Side-chain edits in a minibinder against a Chloroflexota protein

The target is a mannosyl-glycoprotein endo-beta-N-acetylglucosamidase-like domain-containing protein from Chloroflexota.

Target sequence: MIIIFGLIIAWWLTTTTTAAFPFAQSYSVLGKPTISADFINRVLAHYHSPAAGKGQALYDDGVKYGIDPVYALAFFMHESSFGTTGVATATHSLGNIRYSEGYQNYEGYRKYGTWEEGFKDWYWLISDQYVRQWGLTTVDQIIPVYAPSSDNNDVVAYIQAVKNAVDTWRGGTVEIS

Starting minibinder sequence: MSEEKKKLKEELNKIVDKIQEKIEEYPEKTKNEEDKSELKKEFRKEIRELSKEMMEVIEKLEE

Modelled complex:
């Protein structure tokens, strides 16, 4: 009679699980994706972004640049509400990156021909300038320089909003509360 | 806002200003140098030290 062994094995598996304690996160932007392209599309659609449907491009650039796309998504939510506010529709920039020499200028911001160009430039800015050249890797290090109080930003509120978004989305919930 | 938090925000702003000054100074310091390796190492050390101070202030502000 072999049926008894199947029940014993299933009981053992359910009784030996150990809960892990969470570690304090550093909120480094470096790493492999912690959200999927489909999840990114669900967030963009939920918030009625004009970039809705571009989740795969946002994901793929994260892999290419070694930046976890959950952070791109969090910055884009805070900067432009995913392109539903401010100049983002005219610039194709969810990240509201300030103008610098070599770019098109729209009201002091960089302007791109497509959403995908905007994503790529944001990832390049974070990976090449902040991480590689300046050695700034965590949201606590990046945000004060990215959106300083001199530009009328509430730095601590920005940091807290990004951390909350990251935690919420990594938990599988689309809507930020 | 508490008086302590106002002082911490002022401290944060000063640290950010110093970081931005170092970022702006670095290209000028290196533009005529054949070997930039020691200047880059010193620059990265300075940014790392300032960012550590910045994170300590932010940690207090988040409490």
């Amino acid at each position: 009679m072999i049926i008894i062994f199947g029940l014993i094995i299933a009981w053992w598996l359910t009784t030996t699980t150990t809960a892990a304690f969470p570690f304090a996160q550093s909120y480094s932007v470096l790493g492999k994706p912690t959200i999927s392209a489909d999840f990114i599309n669900r967030v963009l659609a939920h918030y009625h972004s004009p970039a809705a449907g571009k989740g795969q491009a946002l994901y793929d650039d994260g892999v290419k640049y070694g930046i976890d796309p959950v952070y791109a998504l969090a910055f884009f939510m805070h900067e432009s509400s995913f392109g539903t506010t401010g100049v983002a529709t005219a610039t194709h920039s969810l990240g509201n990156i300030r103008y610098s020499e070599g770019y098109q200028n729209y009201e002091g911001y960089r302007k791109y021909g497509t959403w995908e160009e905007g994503f790529k430039d944001w990832y390049w800015l974070i990976s090449d300038q902040y991480v590689r050249q300046w050695g700034l890797t965590t949201v606590d290090q990046i945000i004060p320089v990215y959106a300083p109080s001199s530009d009328n930003n509430d730095v601590v509120a920005y940091i807290q909003a990004v951390k909350n978004a990251v935690d919420t989305w990594r938990g599988g919930t689309v809507e930020i509360s | 806002m508490s008086e302590e938090k106002k002082k911490l925000k002022e401290e944060l702003n000063k640290i950010v200003d110093k970081i931005q000054e170092k970022i702006e100074e670095y290209p000028e310091k290196t533009k005529n140098e054949e070997d930039k390796s020691e200047l880059k190492k010193e620059f990265r050390k300075e940014i790392r030290e300032l960012s550590k101070e910045m994170m300590e202030v932010i940690e207090k502000l988040e409490e």

All structures and outcomes described here are computed rather than measured.

Each candidate is made from, and compared with, the best design so far, called the template. The first carries Ile23Lys in the binder's first helix, where isoleucine rests against target Trp134. It ranks far worse. Lysine still reaches the ring, and binder Ile19 and Gln20 gain contacts with target Val145, but these probably cannot offset placing a charge in a nonpolar spot.

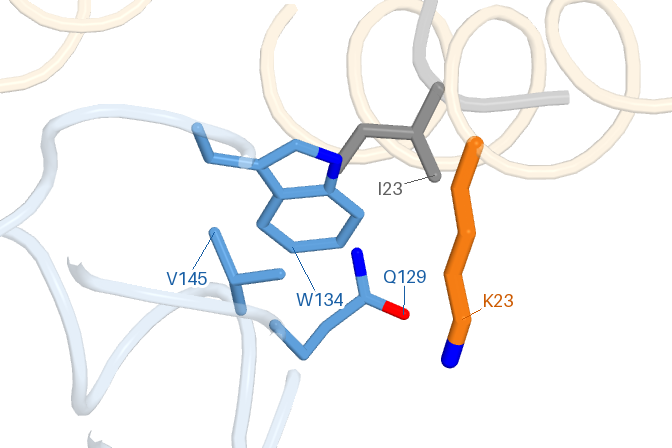
Ile23Lys with target Gln129, Trp134 and Val145, showing the old side chain in gray, the new in orange and target residues in blue. Here and below, any dashes link polar atoms that lie close in one sampled model; the text goes by what most predictions agree on, which may be fewer bonds.

Ile47Thr, in the second helix, replaces a side chain lying against target Leu136. The candidate scores far below the template, and no reliable bound structure emerges. Threonine keeps the branching of isoleucine but is smaller and bears a hydroxyl, which likely makes it a poor partner for leucine.

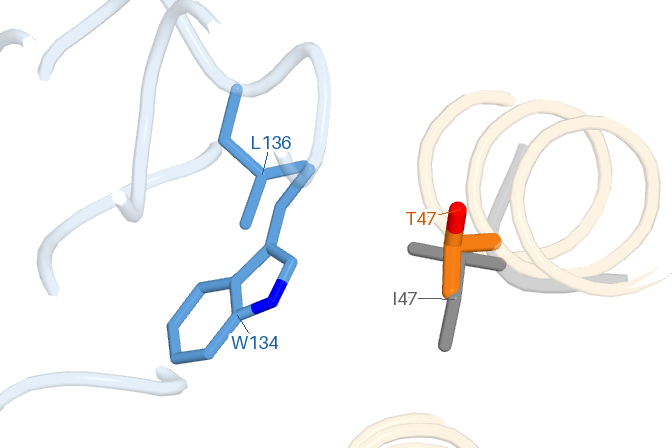
Ile47Thr with target Trp134 and Leu136.

Ile23Val trims one carbon from the isoleucine touching target Trp134. The result is expected to be a much weaker binder. Valine still meets the ring, and binder Ile19 picks up target Val145. Since valine is also nonpolar, size and fit appear to matter here.

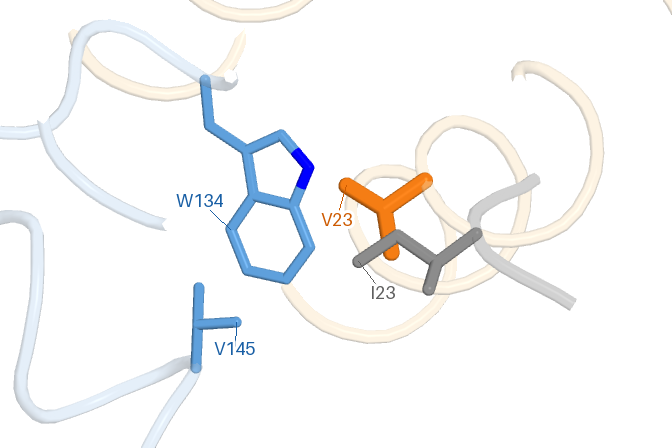
Ile23Val with target Trp134 and Val145.

Ile23Gln, Lys40Ile, Arg44His and Glu62Tyr come together. In the template, Ile23 and Arg44 touch target Trp134, and Arg44 hydrogen-bonds to the backbone of target Arg132, whose charge lies near binder Lys40. Binder Glu62 sits near target Asp140 and forms a salt bridge with target Lys163. The candidate ranks far worse and cannot be placed with confidence. Disturbed packing around the tryptophan is one possible cause.

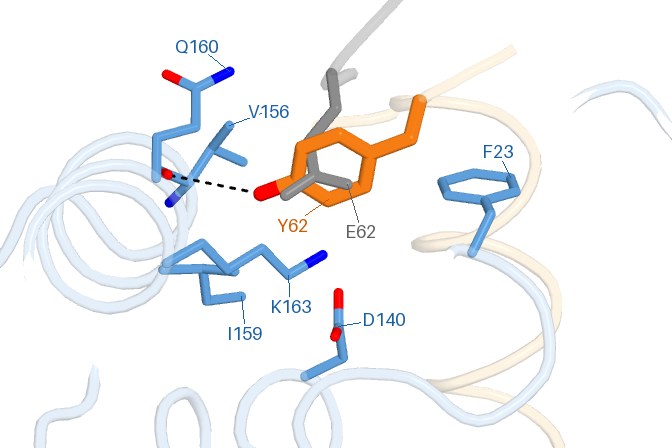
Glu62Tyr with target Phe23, Asp140, Val156, Ile159, Gln160 and Lys163.

Another candidate combines Gln20Tyr, Ile47Arg, Ser51Glu and Glu62Leu. The original glutamine grazes target Val145 and Pro148, while the other three meet target Leu136, Gln141 and Lys163, respectively. The set is computed to be strongly unfavorable, leaving the binding geometry uncertain. A charged arginine facing the target leucine is a plausible, though unisolated, cause.

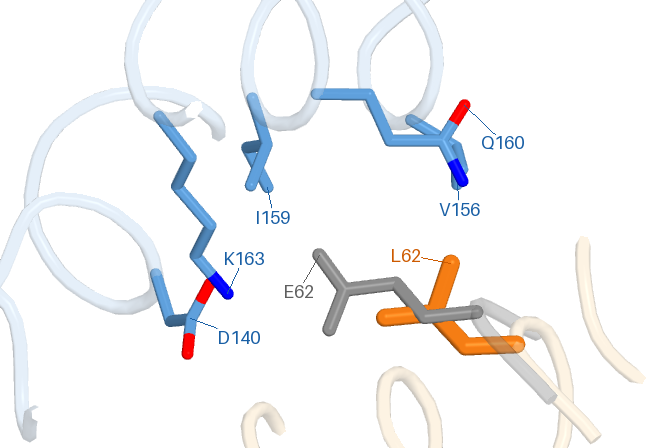
Glu62Leu, overlaid on the template's pose, with target Asp140, Val156, Ile159, Gln160 and Lys163.

Ile58Leu shifts the branch point of a second-helix residue that touches target Ile159. This candidate ranks better and becomes the template. Leucine keeps that contact and also lies against target Asp140. Branching farther from the backbone may let the same nonpolar volume fit more closely, and leucine generally suits helices well.

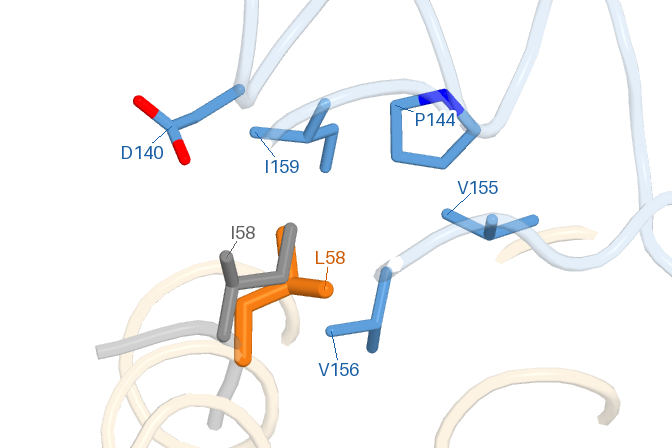
Ile58Leu with target Asp140, Pro144, Val155, Val156 and Ile159.

Next come Lys7Arg, Arg44Lys, Met54Ala and Glu62Met. Binder Lys7 has no lasting partner, whereas Arg44 engages target Arg132 and Trp134, Met54 covers target Gln141 and Pro144, and Glu62 pairs with target Lys163. The candidate scores far below the template, with no dependable model of the complex. Losing the methionine's bulk, the arginine's flat hydrogen-bonding group or the salt bridge could each contribute.

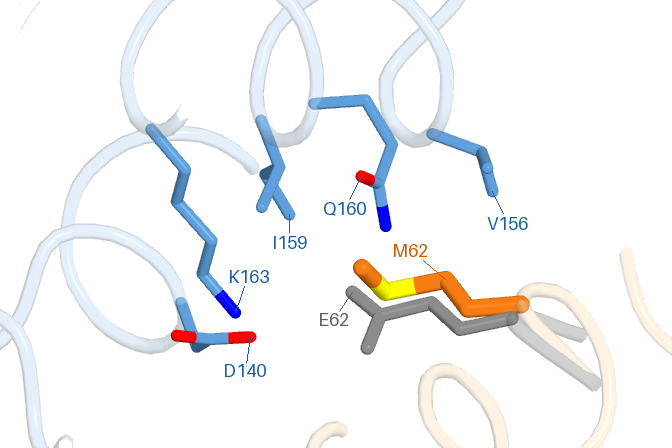
Glu62Met with target Asp140, Val156, Ile159, Gln160 and Lys163.

Ser2Thr, Asn13Gly, Ile23Lys and Ile47Val alter a loop residue without steady contacts, a hydrogen-bond partner of target Ser149, and the isoleucines on target Trp134 and Leu136. The combination ranks worse. Glycine only brushes target Ser149, lysine stays on the tryptophan but nears the like charge of target Arg110, and valine touches target Trp134 and Leu136. Binder Phe43 leaves the tryptophan, and binder Ser51 and Leu58 also lose contacts, so the cost may be shared.

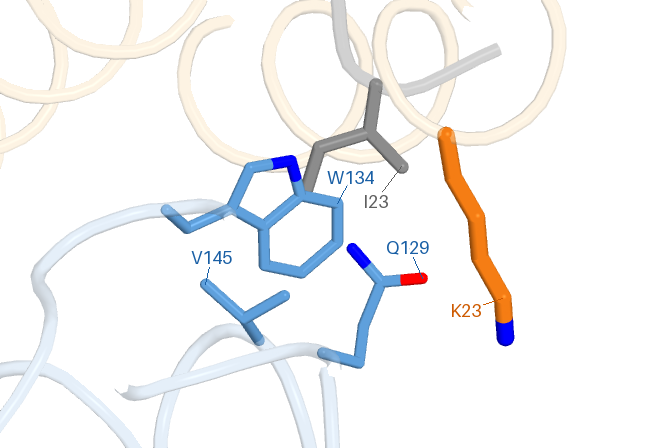
Ile23Lys with target Gln129, Trp134 and Val145.

Lys40Glu reverses a second-helix charge that lies near the positive target Arg132. A weaker binder is expected. Glutamate finds no steady partner, so no salt bridge replaces the apparent repulsion. The contacts do not explain the decline.

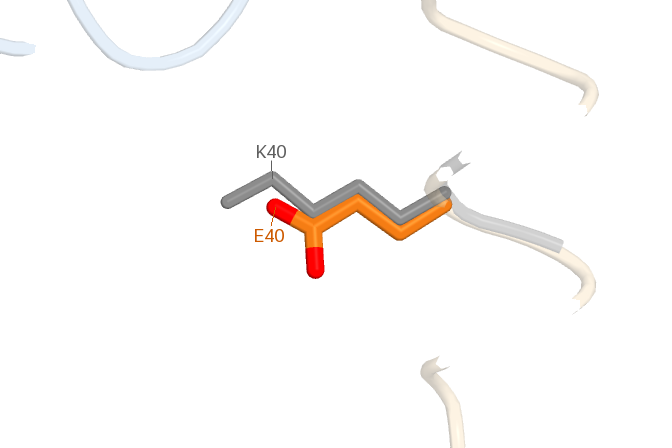
Lys40Glu, with no target residue near enough to draw.

Ile23Lys is now made alone on the Leu58 template, again replacing the isoleucine against target Trp134. It scores far below the template. Lysine remains on the ring, while binder Ser51 loses its hydrogen bond to target Gln141. The likely cost is, as before, a charged group in nonpolar surroundings.

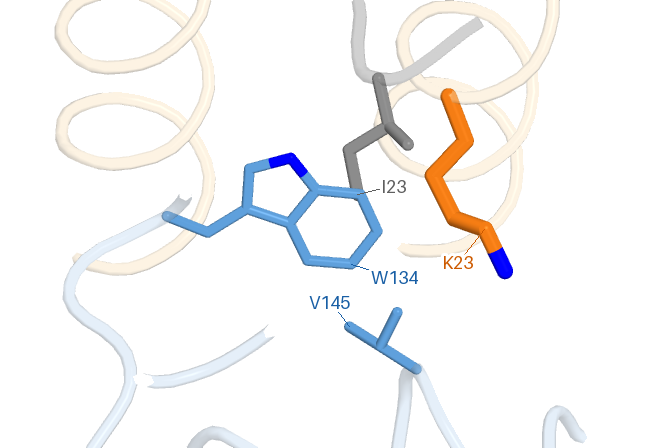
Ile23Lys with target Trp134 and Val145.

Lys9Asn, Gln20Trp, Glu38Ala and Ser51Ala are applied together. Binder Lys9 and Glu38 lack steady contacts, Gln20 skims target Val145 and Pro148, and Ser51 hydrogen-bonds to target Gln141. The candidate scores above the template, and all four edits are carried forward. The new tryptophan lies against target Trp134 and Val145 and hydrogen-bonds to the latter's backbone, while binder Val16 gains target Pro148. Binder Asn9 and Ala51 only graze target Ser149 and Leu136, respectively. The indole, offering both a broad face and a hydrogen-bond donor, is a plausible contributor, but no candidate isolates it.

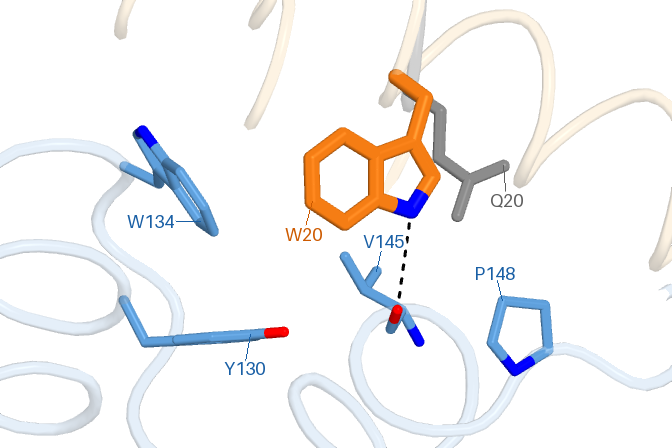
Gln20Trp with target Tyr130, Trp134, Val145 and Pro148.

Ile23Leu puts an isomer in place of the isoleucine on target Trp134. The edit is computed to be unfavorable. Leucine keeps the ring contact, but binder Val16 loses target Pro148. With size and polarity essentially unchanged, shape is the probable difference.

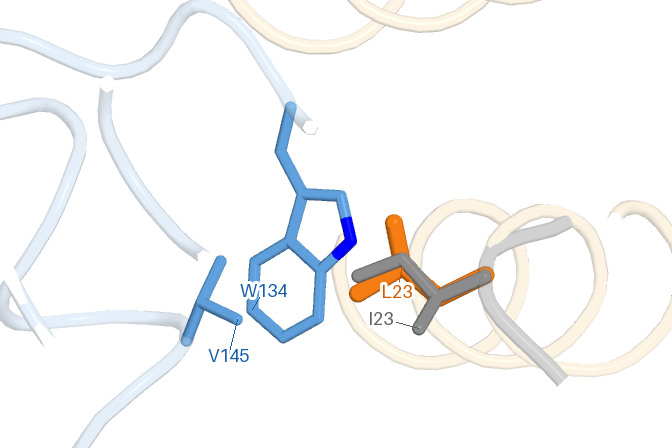
Ile23Leu with target Trp134 and Val145.

Lys14Glu reverses a first-helix charge that has no regular contact with the target. The candidate ranks about level with the template, which is retained. Glutamate likewise finds no partner, suggesting that this position matters little to recognition.

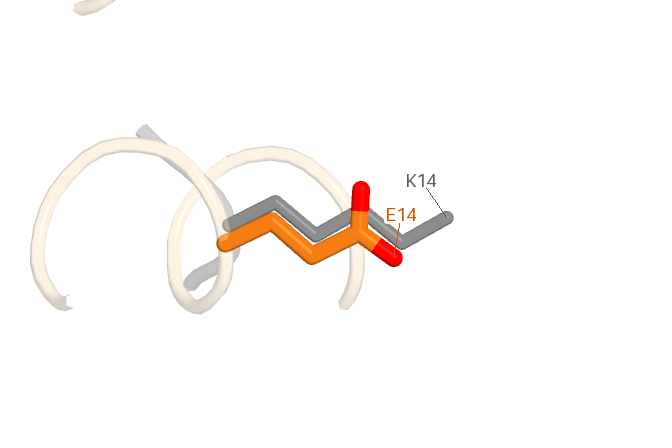
Lys14Glu, with no target residue within drawing distance.

Leu12Ile, Ile23Tyr, Arg44Gln and Glu62Val change residues that lie, in order, by target Val155, Trp134, both Arg132 and Trp134, and Asp140. This candidate is expected to be a much weaker binder. Tyrosine adds a hydrogen bond to target Gln129, and valine reaches target Phe23 and Val156. However, binder Ile12 leaves target Val155, Gln44 keeps its backbone hydrogen bond but leaves target Trp134, and binder Trp20 loses its hydrogen bond. The new contacts apparently fail to make up for those disrupted.

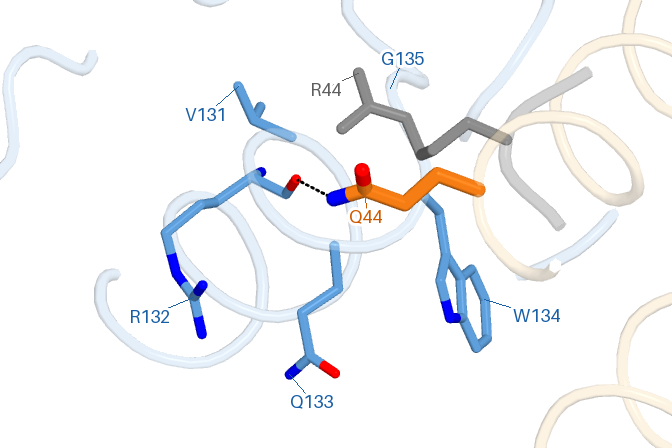
Arg44Gln with target Val131, Arg132, Gln133, Trp134 and Gly135.

Lys40Glu returns on the Trp20 template, where the lysine still sits near target Arg132. This time the ranking is essentially unchanged, and the edit is not kept. Glutamate again has no steady partner, and binder Arg44 slips off target Trp134. The like-charge pairing therefore seems to cost little.

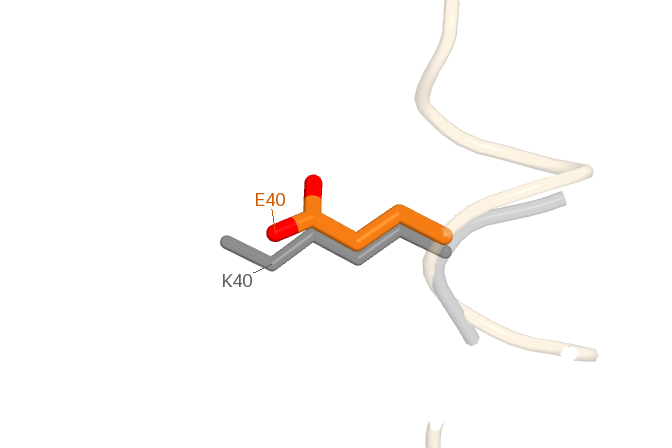
Lys40Glu, with no target residue close enough to appear.

Ile47Glu introduces an acid where isoleucine meets target Leu136. It ranks far worse, and its placement on the target is unresolved. As with threonine, a polar group probably cannot replace hydrocarbon packing against leucine.

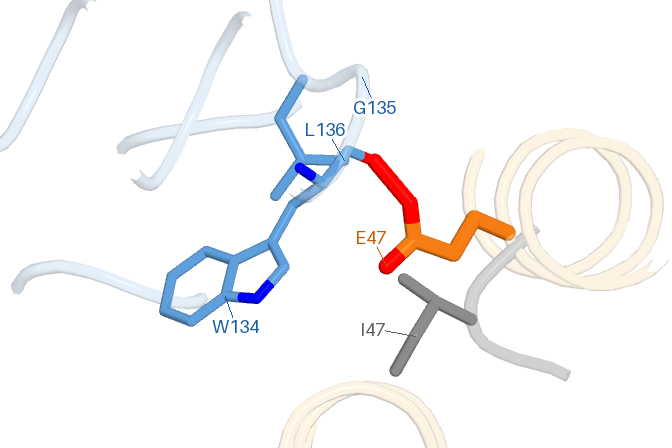
Ile47Glu with target Trp134, Gly135 and Leu136.

Leu12Ile, Ile19Met, Ile47Arg and Glu62Arg replace residues resting on target Val155, Val145 and Leu136 and one near target Asp140. Together they are computed to be highly unfavorable, and no trustworthy complex results. A charge at binder position 47 is again a suspect, although the other edits may contribute.

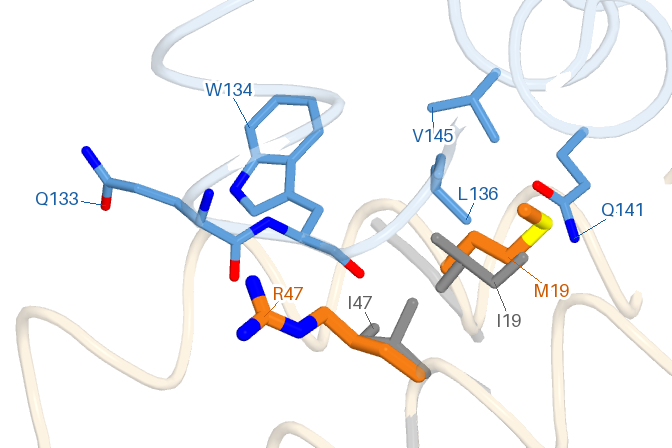
Ile47Arg and Ile19Met, overlaid on the template's pose, with target Gln133, Trp134, Leu136, Gln141 and Val145.

Leu58Glu replaces the leucine lying against target Asp140 and Ile159. The candidate scores below the template. Glutamate gives up that packing and brings its negative charge close to the aspartate. These effects likely outweigh a new hydrogen bond from binder Asn13 to the backbone of target Ser150.

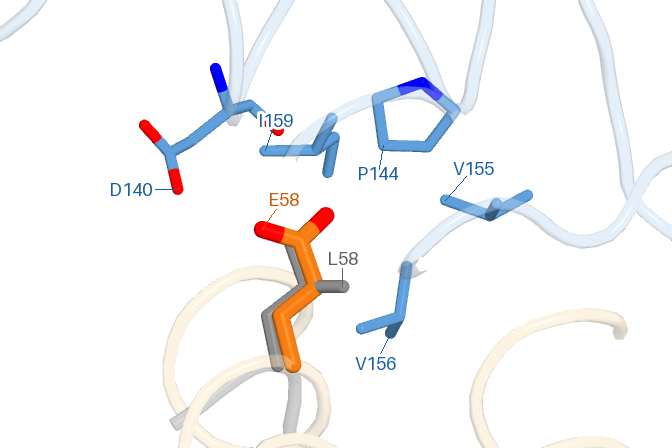
Leu58Glu with target Asp140, Pro144, Val155, Val156 and Ile159.

The best design overall carries Lys9Asn, Gln20Trp, Glu38Ala, Ser51Ala and Ile58Leu. It ranks better than the starting design, and its interface is predicted with confidence.

Final sequence: MSEEKKKLNEELNKIVDKIWEKIEEYPEKTKNEEDKSALKKEFRKEIRELAKEMMEVLEKLEE

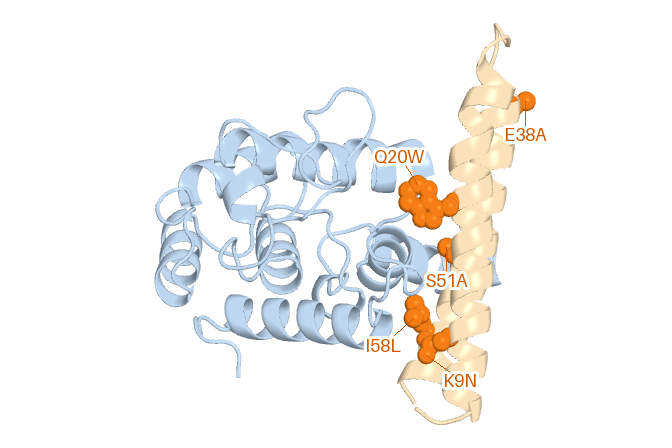
The final complex, with the target pale blue, the binder pale orange and side chains that differ from the start as orange spheres.

The predictions favor a binder that covers this target's nonpolar residues with closely fitted side chains. Target Trp134 is surrounded by binder Trp20, Ile23, Phe43 and Arg44, with Ile47 on nearby target Leu136. Isoleucine is preferred at position 23, even over valine or leucine, and position 47 appears to need a hydrocarbon side chain. Tryptophan at 20 offers packing and a backbone hydrogen bond, though its support comes from a combined change. At 58, leucine is favored over isoleucine against target Asp140 and Ile159. Binder Leu12, Val16, Ile19, Met54, Met55 and Leu61 extend the modelled nonpolar face, and Asn13 hydrogen-bonds to target Ser149, but none is tested alone.

The predictions disfavor polar or charged residues at binder positions 23 and 47, and an acid at 58. Every combination replacing binder Arg44 or Glu62 ranks far worse, so keeping them is prudent, although their separate roles are unknown. Reversing the charge at binder position 14 or 40 brings no predicted gain.